The binder covered a surface of an HNH domain-containing protein from Actinomycetes, formed by a stretch rich in proline and glycine, a pair of aspartates, and a helix bearing alanines and arginines. All structures and binding outcomes described here were computed, and none was measured experimentally.

Target sequence: MTISDHDAITVDTLAGPQSPDGVVIRSDLLPPGTHGSNLRGIVDRRVWDALRLPICATAGNRCEICGDEVIRNGRPGRPDCHEKWVFEFPGQRPTQRLRRLIALCPGCHQVQHSGLARVKGLEHEVVERLCRLNRWSRSRAESDLDRSSDRCRYLDRFDWDLDLSALSDRLVIHGYPAMRIPAADRARLGNSFFGLPPHCESEAY

Starting minibinder, 73 residues: MKRRSRLFWNAYSFLSPEEVFLYLETSPGFRKQFSRVLAKYGVTLEQVLEIRKKHGDDFPATKEEVLDLVDNQ

Predicted structure:
């Protein structure tokens, strides 16, 4: 049985504790074809810091999914900043749209990289977190990781347009005023294509 | 942190060369996008795979290093 386009598009992997069905978090593997041109991968450090630091501050330096404070080396620290994507087919054009940036503790962030966790021998930590946060059995958590892998393989079949319009107030893409980058153009993107609007410059530093 | 390309590996800075080659093996989408990045520099995926066979984990980190090895094949 093939995964439906509906399942691939509508699953909210980071619904959080207010989720109406009790599913707080799911693993949502990104198709590897996008790794070289996702937002984090194509902007320089200055631009990324300007985008991520307000997200962490607005979240009160807590994970937006589990609510935990982030502790690094025994001290309060800053959460990771993760891109929450939606993969959709408006007008039959495969589109990877940024829904927003979200602050995650290392544990919840690791769930989003469950494929890497598996390679590193850390999948048990992902399973344990899925069980705890969703109140799932181990069997259900493992089944959902299989669903995530199947979804990832399905999504990897397409060339994805990139839609960063959610950041139109906070990011400039030179040559793409609509903040939409055709799939064929993604390979030529480098950090020189990205800048900050003037009202953001004084705070990035 | 291991040496990473500043010119065409920039977007892959969180991946080791071994992870890059794993995705080249297993992901049609990754092969396609990586090939498009390489074409920007006049390099084919086949050339990179041959360089990897020769150099293993010492894969070049910069555009200049890759182009130098390609020109000497």
């Amino acid at each position: 049985m093939t995964i439906s386009d509906h399942d691939a598009i509508t699953v909210d992997t980071l619904a959080g504790p207010q989720s109406p069905d009790g599913v707080v978090i799911r693993s949502d593997l990104l198709p590897p074809g996008t790794h070289g041109s996702n937002l984090r991968g194509i902007v320089d450090r200055r631009v990324w810091d300007a985008l991520r630091l307000p997200i962490c501050a607005t979240a009160g330096n807590r994970c937006e999914i589990c609510g935990d404070e982030v502790i690094r080396n025994g001290r309060p620290g800053r959460p990771d900043c993760h891109e929450k994507w939606v993969f959709e087919f408006p007008g039959q054009r495969p589109t990877q749209r940024l829904r927003r940036l979200i602050a995650l503790c290392p544990g919840c962030h690791q769930v989003q990289h469950s494929g890497l966790a598996r390679v590193k021998g850390l999948e048990h930590e992902v399973v344990e977190r899925l069980c705890r946060l969703n109140r799932w059995s181990r069997s259900r958590a493992e089944s959902d990781l299989d669903r995530s892998s199947d979804r990832c393989r399905y999504l990897d079949r397409f060339d994805w347009d990139l839609d960063l319009s959610a950041l139109s107030d906070r990011l400039v893409i030179h040559g793409y005023p609509a903040m939409r980058i055709p799939a064929a153009d993604r390979a030529r993107l480098g950090n020189s294509f990205f800048g900050l609007p003037p009202h953001c410059e004084s705070e990035a530093y | 942190m291991k040496r990473r390309s500043r010119l065409f590996w920039n977007a892959y800075s969180f991946l080791s060369p071994e992870e890059v080659f794993l995705y080249l093996e297993t992901s049609p989408g990754f092969r396609k996008q990586f090939s498009r990045v390489l074409a920007k520099y006049g390099v084919t995926l086949e050339q990179v795979l041959e360089i990897r066979k020769k150099h293993g984990d010492d894969f070049p980190a910069t555009k200049e290093e890759v182009l130098d090895l390609v020109d000497n094949q």

In the starting model, binder residues A11, Y12, Y23, S27, F30 and Q33 lay over target residues P32, G33, H35 and G36, while binder F14 met target R40. The binder's third helix also ran past the target's acidic D156 and D159 and on to A187 and R188. Each variant was built on and compared with the reference, the best design up to that point.

## Y23->I and K40->R

Against the target, the form with Y23->I and K40->R was predicted to perform worse than the reference. Binder Y23, in the second helix, had rested against target P32 and H35, and K40, in the third, against target R188. The variant could not be placed reliably. Losing an aromatic ring suited to proline and histidine may have mattered, but the two replacements were not separated.

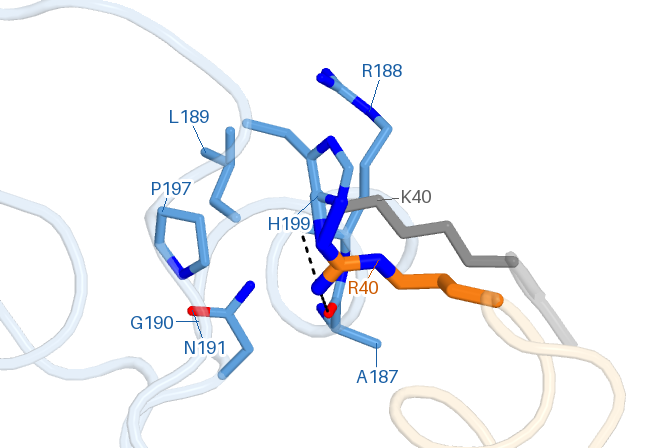
Binder K40->R near target A187, R188 and L189, with the old side chain in gray, the new one in orange and target residues in blue. Only one of the repeated predictions is pictured each time, with dashes for its possible hydrogen bonds; a bond that most other predictions lack is treated as absent in the text.

## S27->Y

The sequence containing S27->Y was predicted to bind more loosely. Binder S27, in the loop between the second and third helices, had touched target P32 and hydrogen-bonded to D156. No dependable binding geometry emerged with tyrosine, whose rigid ring may have fitted poorly between those residues.

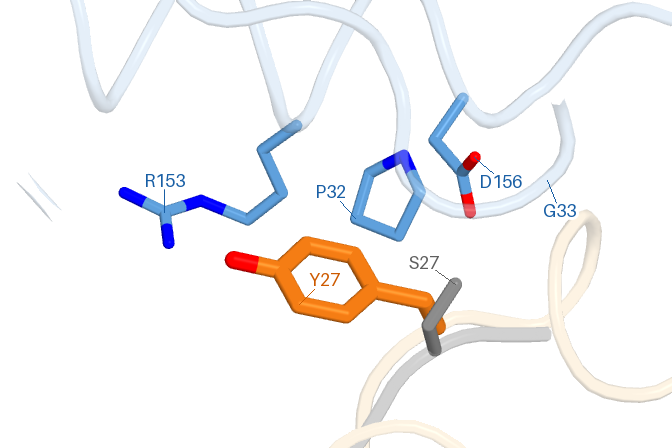
Binder S27->Y with target P32, G33, R153 and D156.

## N10->H and G29->Y

With the reference as the baseline, N10->H and G29->Y greatly lowered predicted affinity. Binder N10, in the first helix, had only grazed target G41 and N191, whereas the backbone of G29, early in the third helix, had hydrogen-bonded to target D156. The new complex was uncertain. A ring in place of glycine could have obstructed this close backbone approach, although N10->H may have contributed.

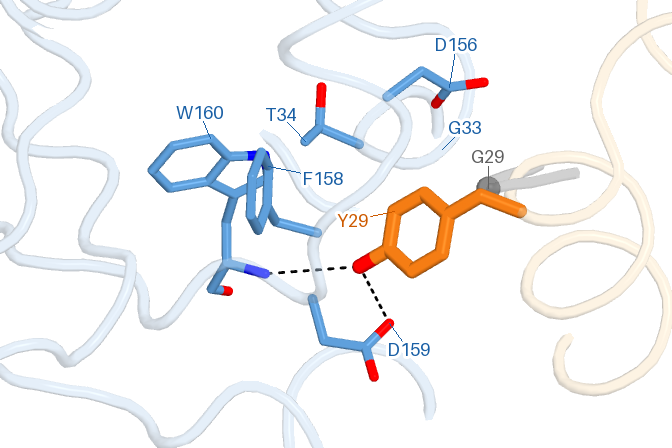
Binder G29->Y with target G33, D156, F158 and D159.

## Y23->L and T26->K

The change to Y23->L and T26->K loosened the binder's modelled hold. Both positions lay in the second helix, where Y23 had contacted target P32 and H35 and T26 had no consistent partner. The variant had no well-defined placement. This second loss involving an aliphatic residue at position 23 suggested a preference for the ring, though neither test isolated it.

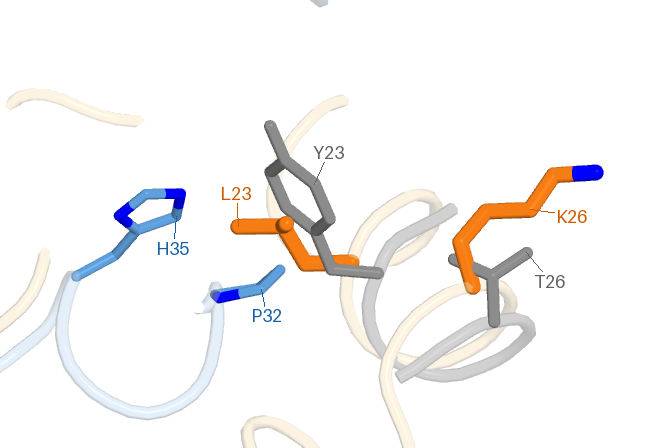
Binder Y23->L and T26->K, overlaid on the reference pose, with target P32 and H35.

## F14->L and S27->V

Here F14->L and S27->V sharply lowered predicted binding. Binder loop residue F14 had lain against target R40, and S27 against P32 and D156, but their replacements could not be located with confidence. Leucine removed an aromatic face that can pair with arginine, and valine put a branch next to the loop backbone. Either could have been responsible.

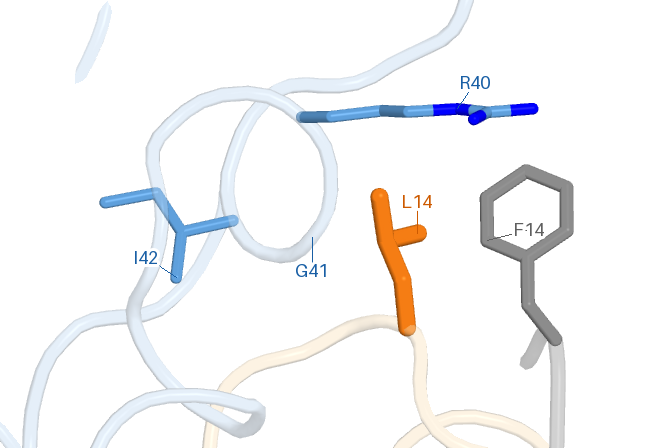
Binder F14->L, overlaid on the reference pose, with target R40, G41 and I42.

## A11->K and E19->Q

The binder bearing A11->K and E19->Q outperformed the reference in the prediction. In the first helix, A11 had contacted only target G36. K11 kept that contact, reached A187 and hydrogen-bonded to the target backbone at R186 and L189, whose carbonyls suit a lysine amine. In the second helix, E19 had brushed target L116, while Q19 had no regular partner.

Elsewhere, binder F14 moved from target R40 to H35, binder R36 gained contact with target A184 and a hydrogen bond to the A183 backbone, and binder K32 lost its salt bridge to target D159. The lysine's reach offered a plausible explanation, but the gain belonged to the pair, and both replacements were carried forward.

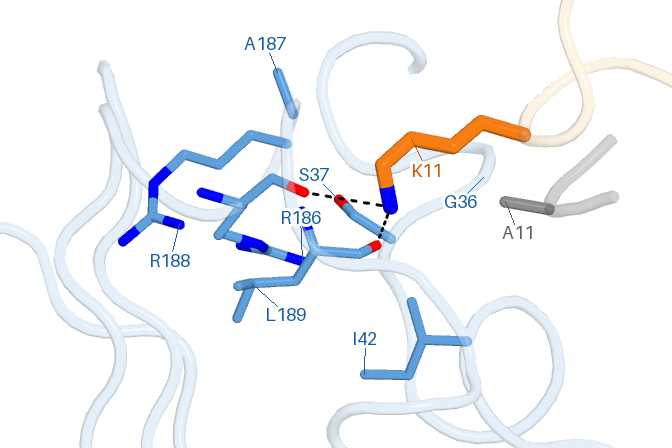
Binder A11->K with target G36, R186, A187 and L189.

## V37->Y

Against the target, the V37->Y form was predicted to perform better than the reference. Both side chains at this third-helix position rested on target A187, and binder R36 lost its own contact with that alanine. The broader ring may have covered the small nonpolar residue more fully, although no new partner explained the gain. Y37 became part of the reference.

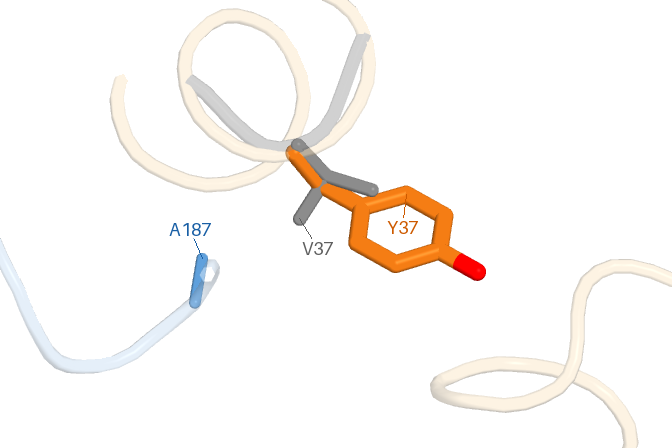
Binder V37->Y with target A187.

## E25->K

The sequence containing E25->K bound with about the same computed tightness. Neither residue at this second-helix position made lasting contact with the target, which probably explained why reversing the charge mattered little. Binder Q33 lost its contact with target G33 without evident cost. The reference kept E25.

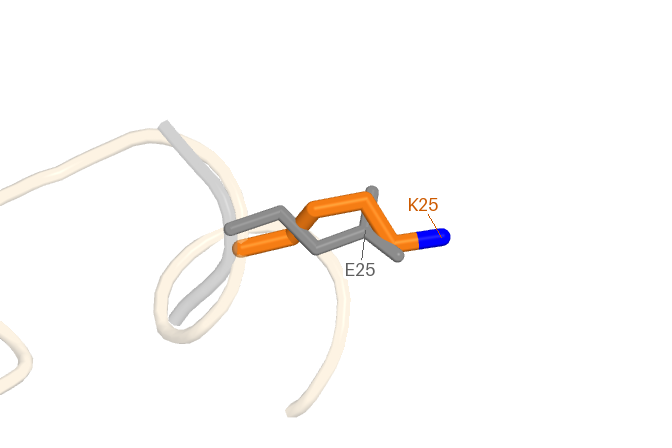
Binder E25->K, with no target residue near enough to be drawn.

## Y12->Q

Relative to the reference, Y12->Q lowered predicted affinity. Binder Y12, in the first helix, had by now only skimmed target H35 and A187. Q12 formed a hydrogen bond to target R40, but the binder shifted: its L15 met target H35, while its K11 lost a hydrogen bond to the G36 backbone and its packing against G36 and A187. The new bond apparently did not repay those losses.

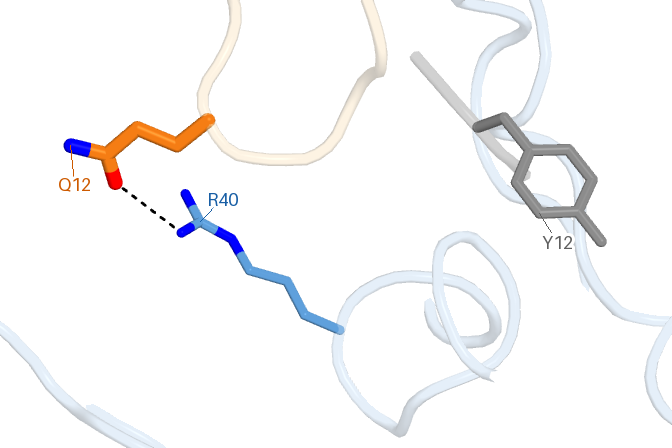
Binder Y12->Q with target R40, the previous binder being overlaid on the new pose.

## Q33->L

With Q33->L, the binder's modelled hold became much looser. In the current reference, this third-helix glutamine lay against target G33 and A187 and hydrogen-bonded to D159 and the A183 backbone. Leucine yielded no trustworthy complex. It is similar in size but cannot form side-chain hydrogen bonds, which suggested that the site depended on the amide.

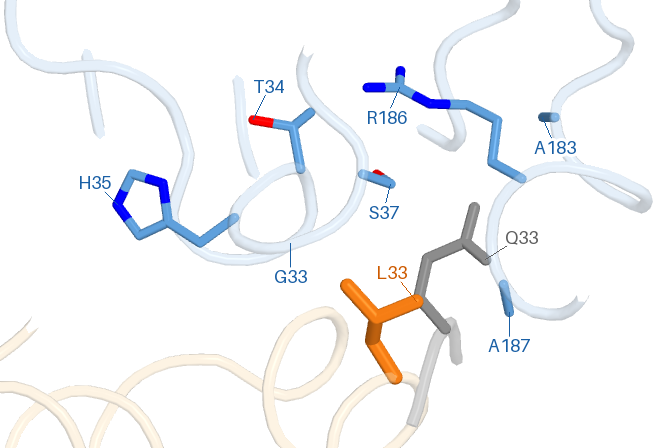
Binder Q33->L with target G33, A183, R186 and A187.

## F30->L and Q33->I

Here F30->L and Q33->I, both in the third helix, greatly reduced predicted binding. Binder F30 had covered target P32, and Q33 had linked target D159 and A183. The variant's position on the target was unresolved. Removing the amide again could have sufficed, so the cost of losing the phenyl ring remained unknown.

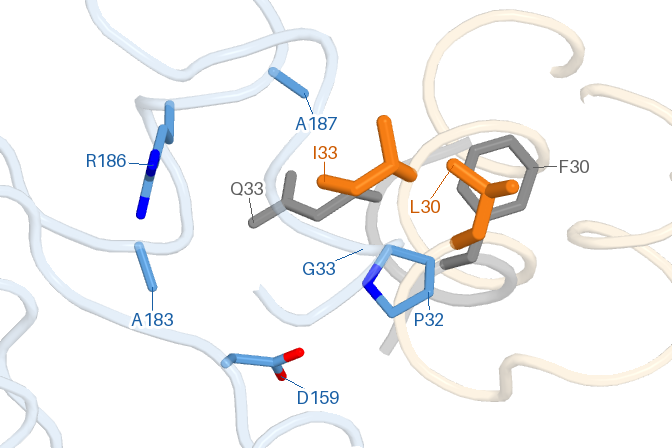
Binder Q33->I and F30->L with target P32, G33, D159 and A183.

## K11->D and Q33->R

The binder bearing K11->D and Q33->R was predicted to underperform the reference by a wide margin. In the reference, K11 had donated hydrogen bonds to the target backbone at G36 and L189, which a short, negative aspartate could not do. Arginine might have complemented target D159 in charge but was perhaps too long for the space Q33 had occupied. No reliable structure was obtained, and the two effects could not be told apart.

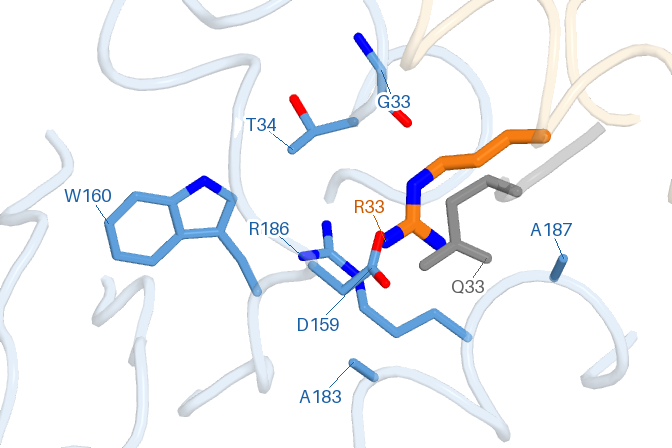
Binder Q33->R with target G33, D159, A183 and R186.

## S27->T

The S27->T form performed far worse than the reference in the prediction. Threonine retained a hydroxyl like the one with which S27 had bonded to target D156, yet the binder found no clear position. Its extra methyl group, branching next to the backbone, may have crowded target P32 or strained the binder loop.

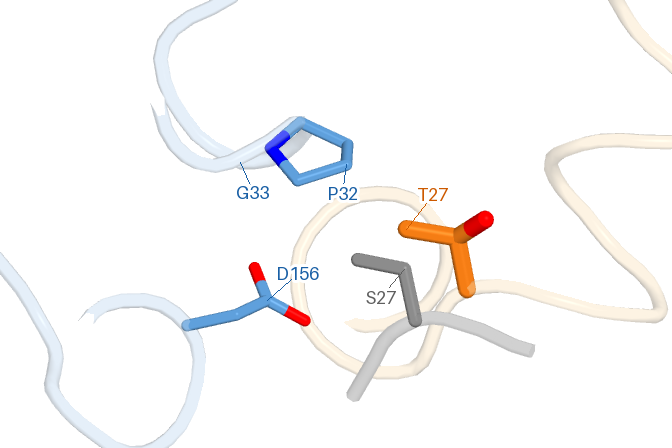
Binder S27->T, overlaid on the reference pose, with target P32, G33 and D156.

## S27->R

The sequence containing S27->R was expected to bind much more loosely. The serine's contacts with target P32 and D156 gave way to an ill-defined complex. Although arginine can pair with aspartate, its bulky charged tip may have been poorly suited to a site bordered by the target's nonpolar P32 and positive R153.

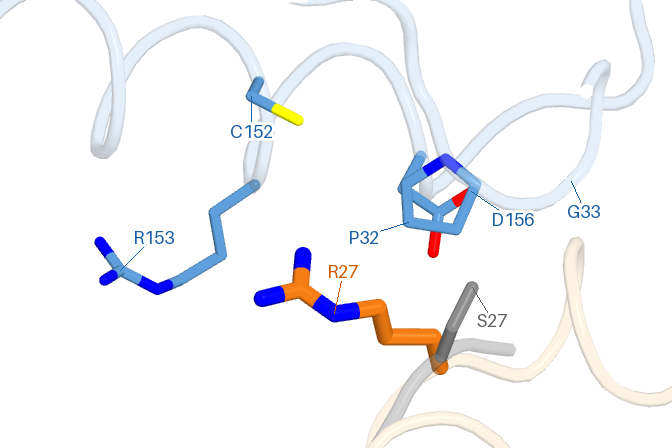
Binder S27->R with target P32, R153 and D156.

## F14->N and S27->N

Compared with the reference, F14->N and S27->N steeply lowered computed affinity. Binder F14 had by this stage rested on target H35 and G36, and S27 still met P32 and D156. New contacts could not be assigned. Asparagine offered less nonpolar surface at position 14 and a branched polar group at position 27, and either might have disturbed the fit.

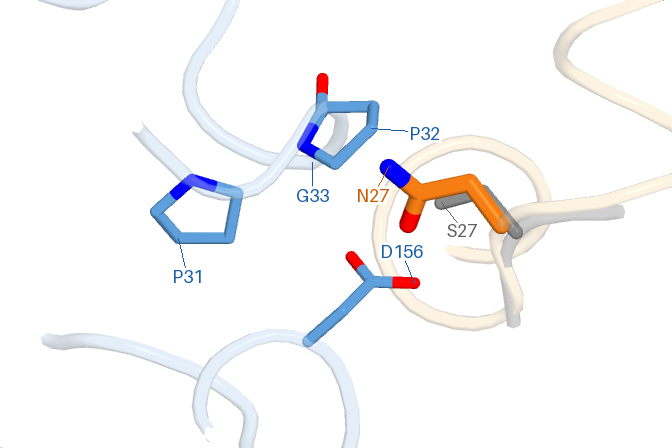
Binder S27->N, overlaid on the reference pose, with target P31, P32, G33 and D156.

## S27->M and K40->L

The change to S27->M and K40->L tightened the binder's modelled hold. M27 gave up the serine's hydrogen bond but lay against both target P32 and D156. L40 likewise stayed against target R188 without the lysine's hydrogen bond to its backbone.

The backbone of binder F30 gained a hydrogen bond to target D156, binder K11 exchanged the target backbone at L189 for that at A187, and binder L15 met target H35 as Y23 lost its packing and hydrogen bond there. Flexible, unbranched and uncharged, methionine may have fitted where the earlier replacements did not, with the binder backbone satisfying D156 instead. Its contribution was not isolated from that of L40, and both entered the reference.

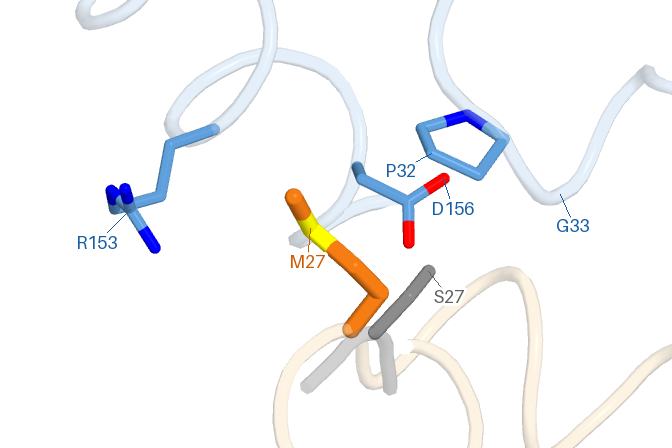
Binder S27->M with target P32, G33, R153 and D156.

## M27->L

Here M27->L strongly lowered predicted binding. Methionine had spanned target P32 and D156, whereas leucine gave no credible placement. Because the two are similar in size and hydrophobicity, the result pointed to shape, with the forked leucine probably unable to follow the slender methionine's path.

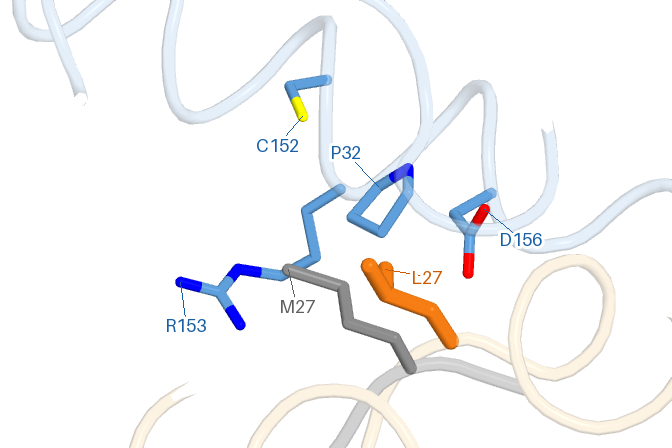
Binder M27->L, overlaid on the reference pose, with target P32, R153 and D156.

## The final design and the target's preferences

The best design combined A11->K, E19->Q, S27->M, V37->Y and K40->L. It ranked far above the start in predicted binding, and its interface was modelled with confidence.

Final sequence: MKRRSRLFWNKYSFLSPEQVFLYLETMPGFRKQFSRYLALYGVTLEQVLEIRKKHGDDFPATKEEVLDLVDNQ

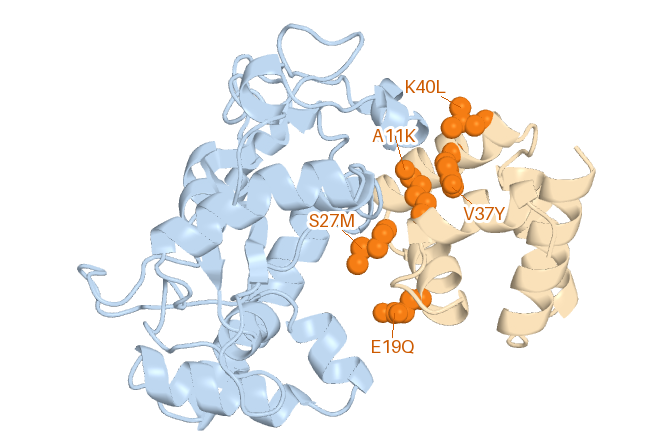
The final complex, with the target in pale blue, the binder in pale orange and side chains that differ from the start as orange spheres.

The predictions favored a binder that covered target P32 with Y23, M27 and F30 while offering the backbone of G29 and F30 to target D156. Binder position 27 accepted serine or, in the best design alongside L40, methionine. Every variant with a branched, aromatic or charged residue there fared worse. Glycine at position 29 and aromatic rings at 14, 23 and 30 appeared worth keeping, though each was replaced only together with another residue.

Along the binder's third helix, the predictions favored glutamine at position 33, bonding to target D159 and the A183 backbone, and tyrosine over valine at position 37, against target A187. Binder R36, which was never varied, formed a salt bridge with target D159, and L40 rested on target R188. In the first helix, the preferred designs carried a long hydrogen-bond donor, K11, that reached the target backbone, and retained Y12 beside it. The changes to avoid were those likely to crowd the binder near target P32 and D156, remove the amide at position 33, or shift K11 away from its partners.